Researcher: The target is the DNA primase large subunit PriL from Thermoplasma acidophilum.

Target sequence: MILPDRKQILDRELIRRIADTTISGSGHSDGLSEYASIRKAAFAFVESAVLGDQAYSPIENAELAFIVWILAALDENIITARTIIKARDTVEKQLRLVEHYEDLEEFGSRLGIEISVFGEQIGKDHLYRIGVADFATYASRVTGSKYRLSNQIVREGYVYVDEDVMAKVLREAFVSFMFDTLDQIRKEDAIETIKSVLDDLEKIRESYRKAHNVRMIAGKGDASMFPPCMKEIIKNLESGVNVSHMGRLALASFLHKAGYSEDEIVPYFRNAPDFDENITRYQIKHISGEISGTEYTPPKCETMRSNHLCYMDDDPLCHREWMKHPLTYYEVKRRNRKIR

Starting nanobody: QLQLQESGPGLVKPSETLSLTCTVSGGSISSGAWYWGWIRQPPGKGLEWIGHIYHAGRTRYKPSLENRVTISVDTSKNQFSLKLSSVTAADTAVYYCARETYMAYIDSRGQGTLVTVSS

Modeller: Every structure and binding outcome here is a prediction, not a measurement.

Researcher: Numbering sequentially along each chain, what do the binder mutations A56R in CDR2 and Y102V in CDR3 do?

Modeller: Together they are predicted to be deleterious. Neither this variant nor the start docks reliably, so contacts cannot explain why. The start remains our reference.

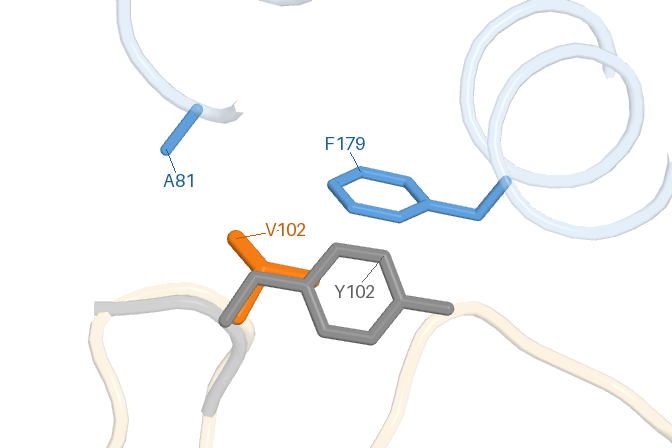
Y102V near target A81 and F179, with the old side chain gray, the new one orange and target residues blue. Here and below, any dashes link polar atoms that lie close in one sampled model; the text follows the consensus of the predictions, so the two can differ.

Researcher: What about A104Y in CDR3?

Modeller: It is predicted to be neutral and is not kept. With either alanine or the much larger tyrosine, the binder's placement is uncertain.

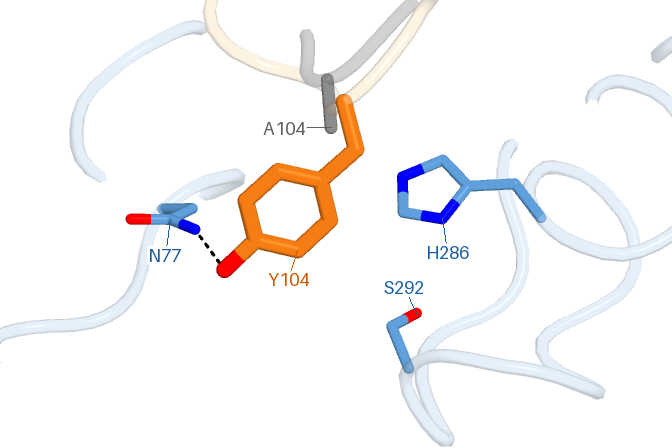
A104Y with target N77, H286 and S292.

Researcher: And A104G with its neighbour Y105W?

Modeller: This pair comes out ahead in the prediction and becomes the reference. A credible pose emerges, with binder W105 lying against the target's helical residues H245, R248, L249, A252, Q283 and I287, while G104 grazes target H286 and Y296. The broad indole may anchor the loop while glycine gives it room, but their effects cannot be separated.

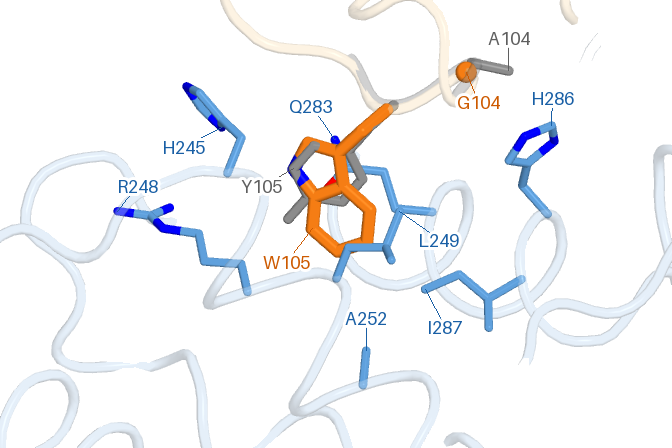
A104G and Y105W with target H245, R248, L249, A252, Q283, H286 and I287.

Researcher: How does Y54W in CDR2 fare alongside G104A?

Modeller: The variant comes out behind in the prediction. Binder Y54 rests against target F179, D180 and D183 and hydrogen-bonds to D180, whereas the variant has no dependable pose. Losing the hydroxyl or restoring the methyl at 104 could be responsible.

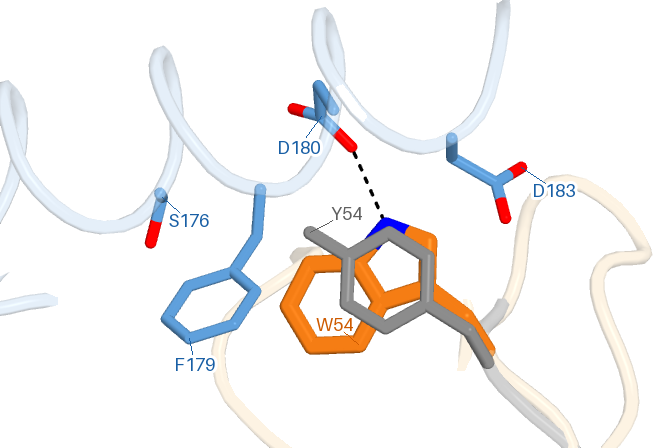
Y54W with target S176, F179, D180 and D183.

Researcher: Suppose G104A comes with W105K instead.

Modeller: That is predicted to be severely damaging, and the docking becomes uncertain. A slender, positive lysine is probably a poor substitute for an indole beside target L249 and R248, though G104A may contribute.

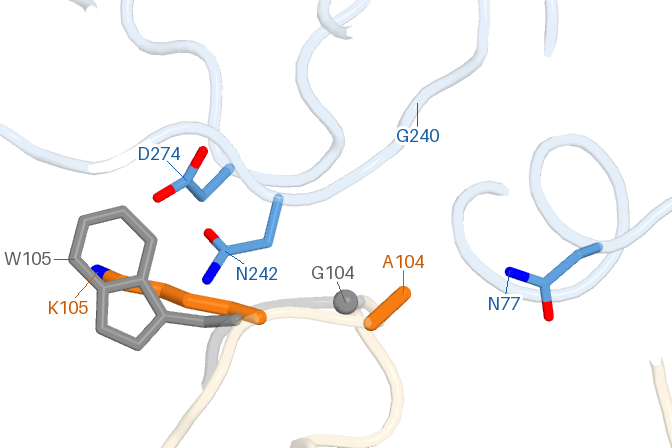
W105K and G104A with target N77, G240, N242 and D274, the old binder overlaid on the new pose.

Researcher: And G104A with H55F in CDR2?

Modeller: The prediction puts it far behind, without a trustworthy pose. Binder H55 hydrogen-bonds to target D180, which a phenylalanine side chain cannot do. That may matter, but H55F is not tested alone.

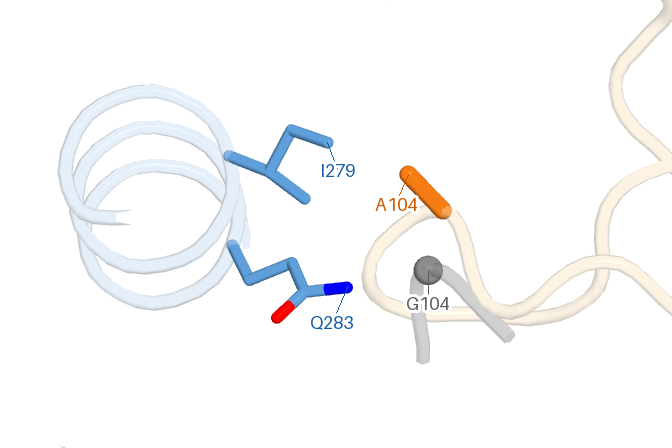
G104A with target I279 and Q283, the old binder overlaid on the new pose.

Researcher: What about R58Q in CDR2, again with G104A?

Modeller: It is predicted to be strongly deleterious. Binder R58 forms a salt bridge with target D75 and leans on D183. Glutamine lacks that charge, and the variant cannot be placed reliably. Since all these G104A variants fall behind, losing glycine could be a shared cause. The reference keeps G104.

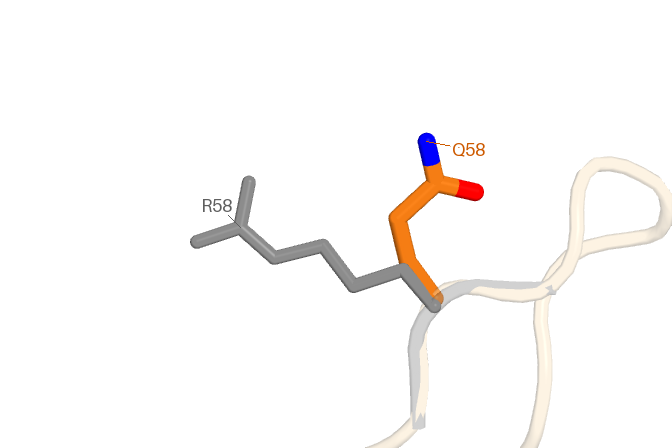
R58Q, the old binder overlaid on the new pose, with no target residue near enough to draw.

Researcher: In CDR1, what does W34E do?

Modeller: This mutation is predicted to be beneficial and joins the reference. Tryptophan only brushes target R141, whereas glutamate forms a salt bridge with it, so complementary charge seems more useful here than bulk. Elsewhere, binder R109 gains contact with target D276, while binder D107 loses its hydrogen bond and packing with target H245.

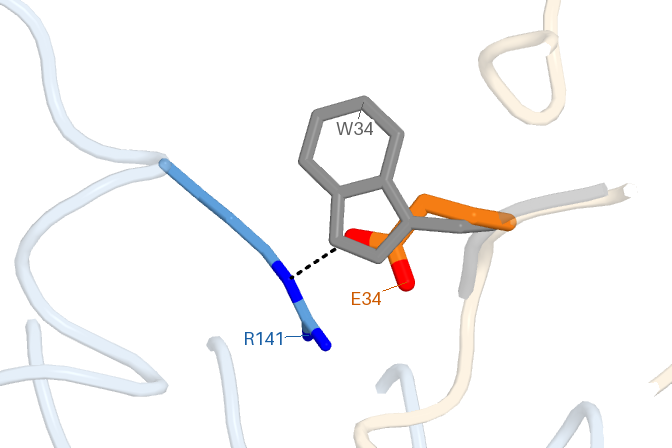
W34E with target R141.

Researcher: And I106L in CDR3?

Modeller: It is predicted to be tolerated, with no clear gain, so I106 stays. Both isomers sit against target I279 and Y282 and make a backbone hydrogen bond to Q283. Leucine adds packing with Q283 and some other contacts shift, but either hydrophobic shape appears to serve.

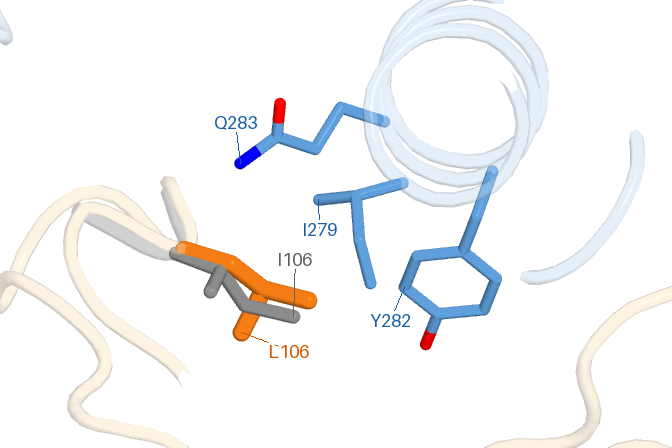
I106L with target I279, Y282 and Q283.

Researcher: What happens with A33Y in CDR1 and R58N in CDR2?

Modeller: The combination is predicted to be highly damaging, and no convincing pose remains. In the reference, binder A33 lies against target F179, while R58 now contacts target D183 and hydrogen-bonds to the I185 backbone. Tyrosine may crowd its site, or asparagine may be too short to replace arginine.

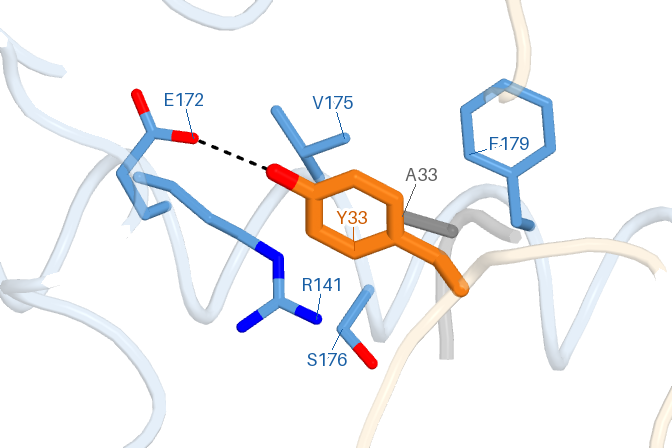
A33Y with target R141, E172, V175, S176 and F179.

Researcher: How about A33G with A56S?

Modeller: These are predicted to be advantageous together, and both enter the reference. Binder A56 hardly reaches target D183, but serine's hydroxyl hydrogen-bonds to it. G33 keeps only a light touch on target F179. Nearby, binder G32 gains a backbone hydrogen bond to target S176 as S31 loses its own to target R141 and S176. The R58 bond to target I185 also goes. The benefit could come from serine, the CDR1 rearrangement or both.

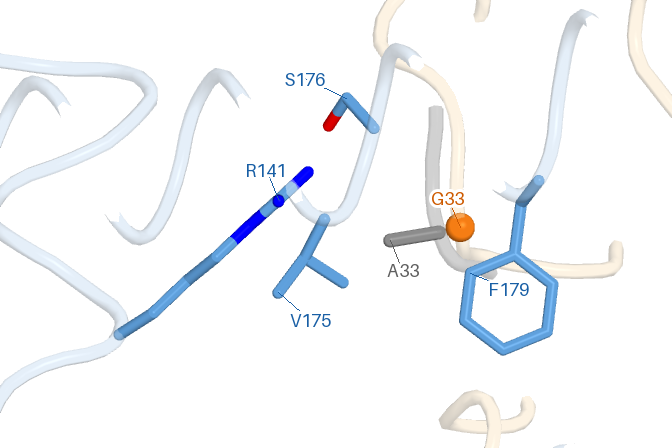
A33G with target R141, V175, S176 and F179.

Researcher: What if that serine changes, with S56M?

Modeller: Methionine comes out behind in the prediction. It spreads across target D180, D183 and Q184 but gives up serine's hydrogen bond to D183. Binder G57 gains a bond to that aspartate while R58 loses one to its backbone. This acidic patch seems to prefer a small hydrogen-bond donor to extra hydrophobic contact.

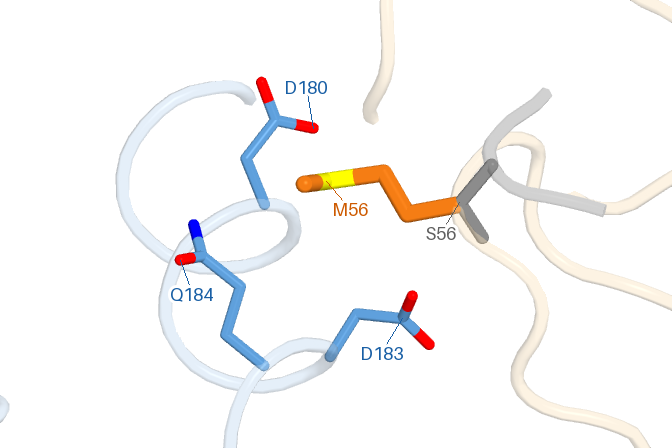
S56M with target D180, D183 and Q184.

Researcher: And G33L in CDR1?

Modeller: Leucine is predicted to be strongly deleterious. It presses against target R141, S176 and F179, but binder G32 loses its backbone hydrogen bonds to R141 and S176, and E34 loses its salt bridge. Despite new contacts elsewhere, bulk here apparently displaces more valuable polar interactions, which also fits the A33Y variant.

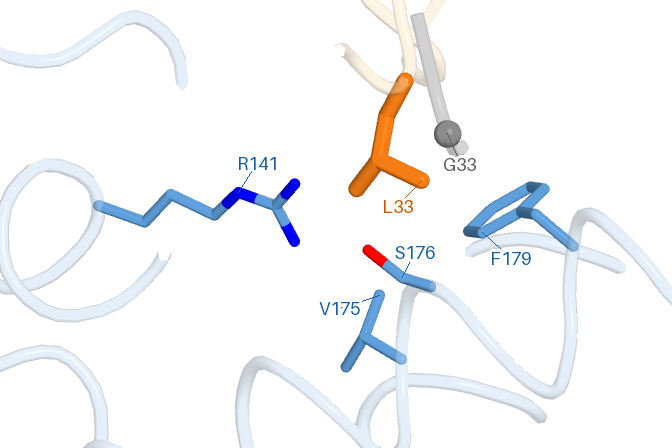
G33L with target R141, V175, S176 and F179.

Researcher: What does Y54H do in CDR2?

Modeller: On its own, it falls far behind in the prediction and leaves the pose uncertain. Binder Y54 contacts target F179 and D183 and hydrogen-bonds to both the side chain and backbone of D180. The shorter histidine probably cannot reproduce that arrangement.

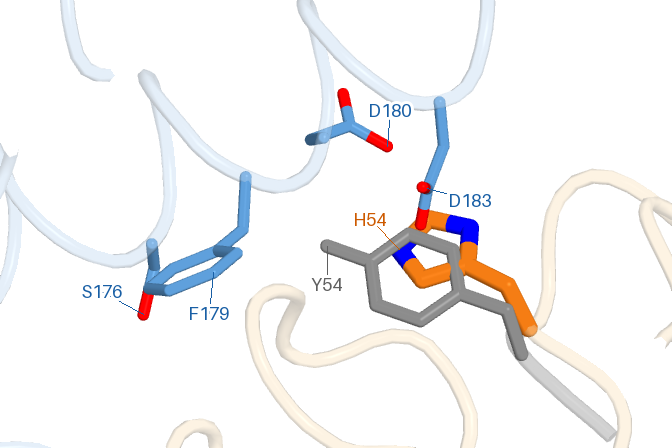
Y54H with target S176, F179, D180 and D183.

Researcher: Which variant ranks highest overall?

Modeller: The one carrying A33G, W34E, A56S, A104G and Y105W. It comes out far ahead of the start in the prediction, with moderate confidence in its interface.

Its sequence: QLQLQESGPGLVKPSETLSLTCTVSGGSISSGGEYWGWIRQPPGKGLEWIGHIYHSGRTRYKPSLENRVTISVDTSKNQFSLKLSSVTAADTAVYYCARETYMGWIDSRGQGTLVTVSS

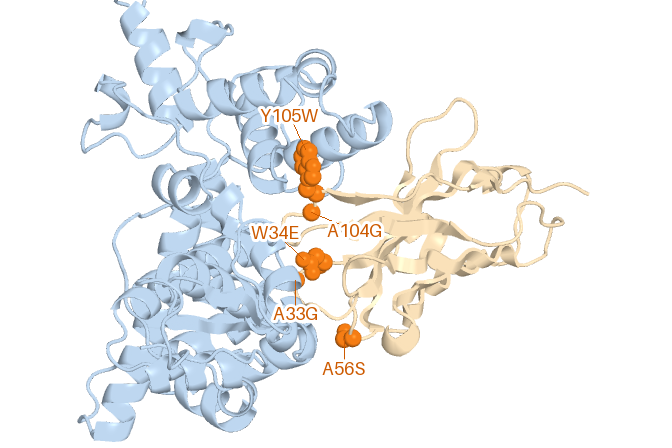
The final complex, with the target pale blue, the binder pale orange and side chains that differ from the start as orange spheres.

Researcher: What does this target want from a binder?

Modeller: In CDR3, the predictions favor G104 paired with W105, whose ring covers the helical surface around target L249, followed by isoleucine or leucine at 106 against target I279 and Y282. In CDR1, they favor a tiny residue at 33 and glutamate at 34 facing target R141. In CDR2, they favor Y54 and a small donor such as S56 beside target D180 and D183.

Binder H55 and R58 also engage those aspartates in the model, and Y102 contacts target F179, though none is mutated alone. Binder R60 pairs with target D75, and framework L47 and W49 meet target Y282, but their importance is untested.

The predictions argue against bulk at 33, histidine at 54 and methionine at 56 and, from paired mutations only, against alanine at 104 and lysine at 105.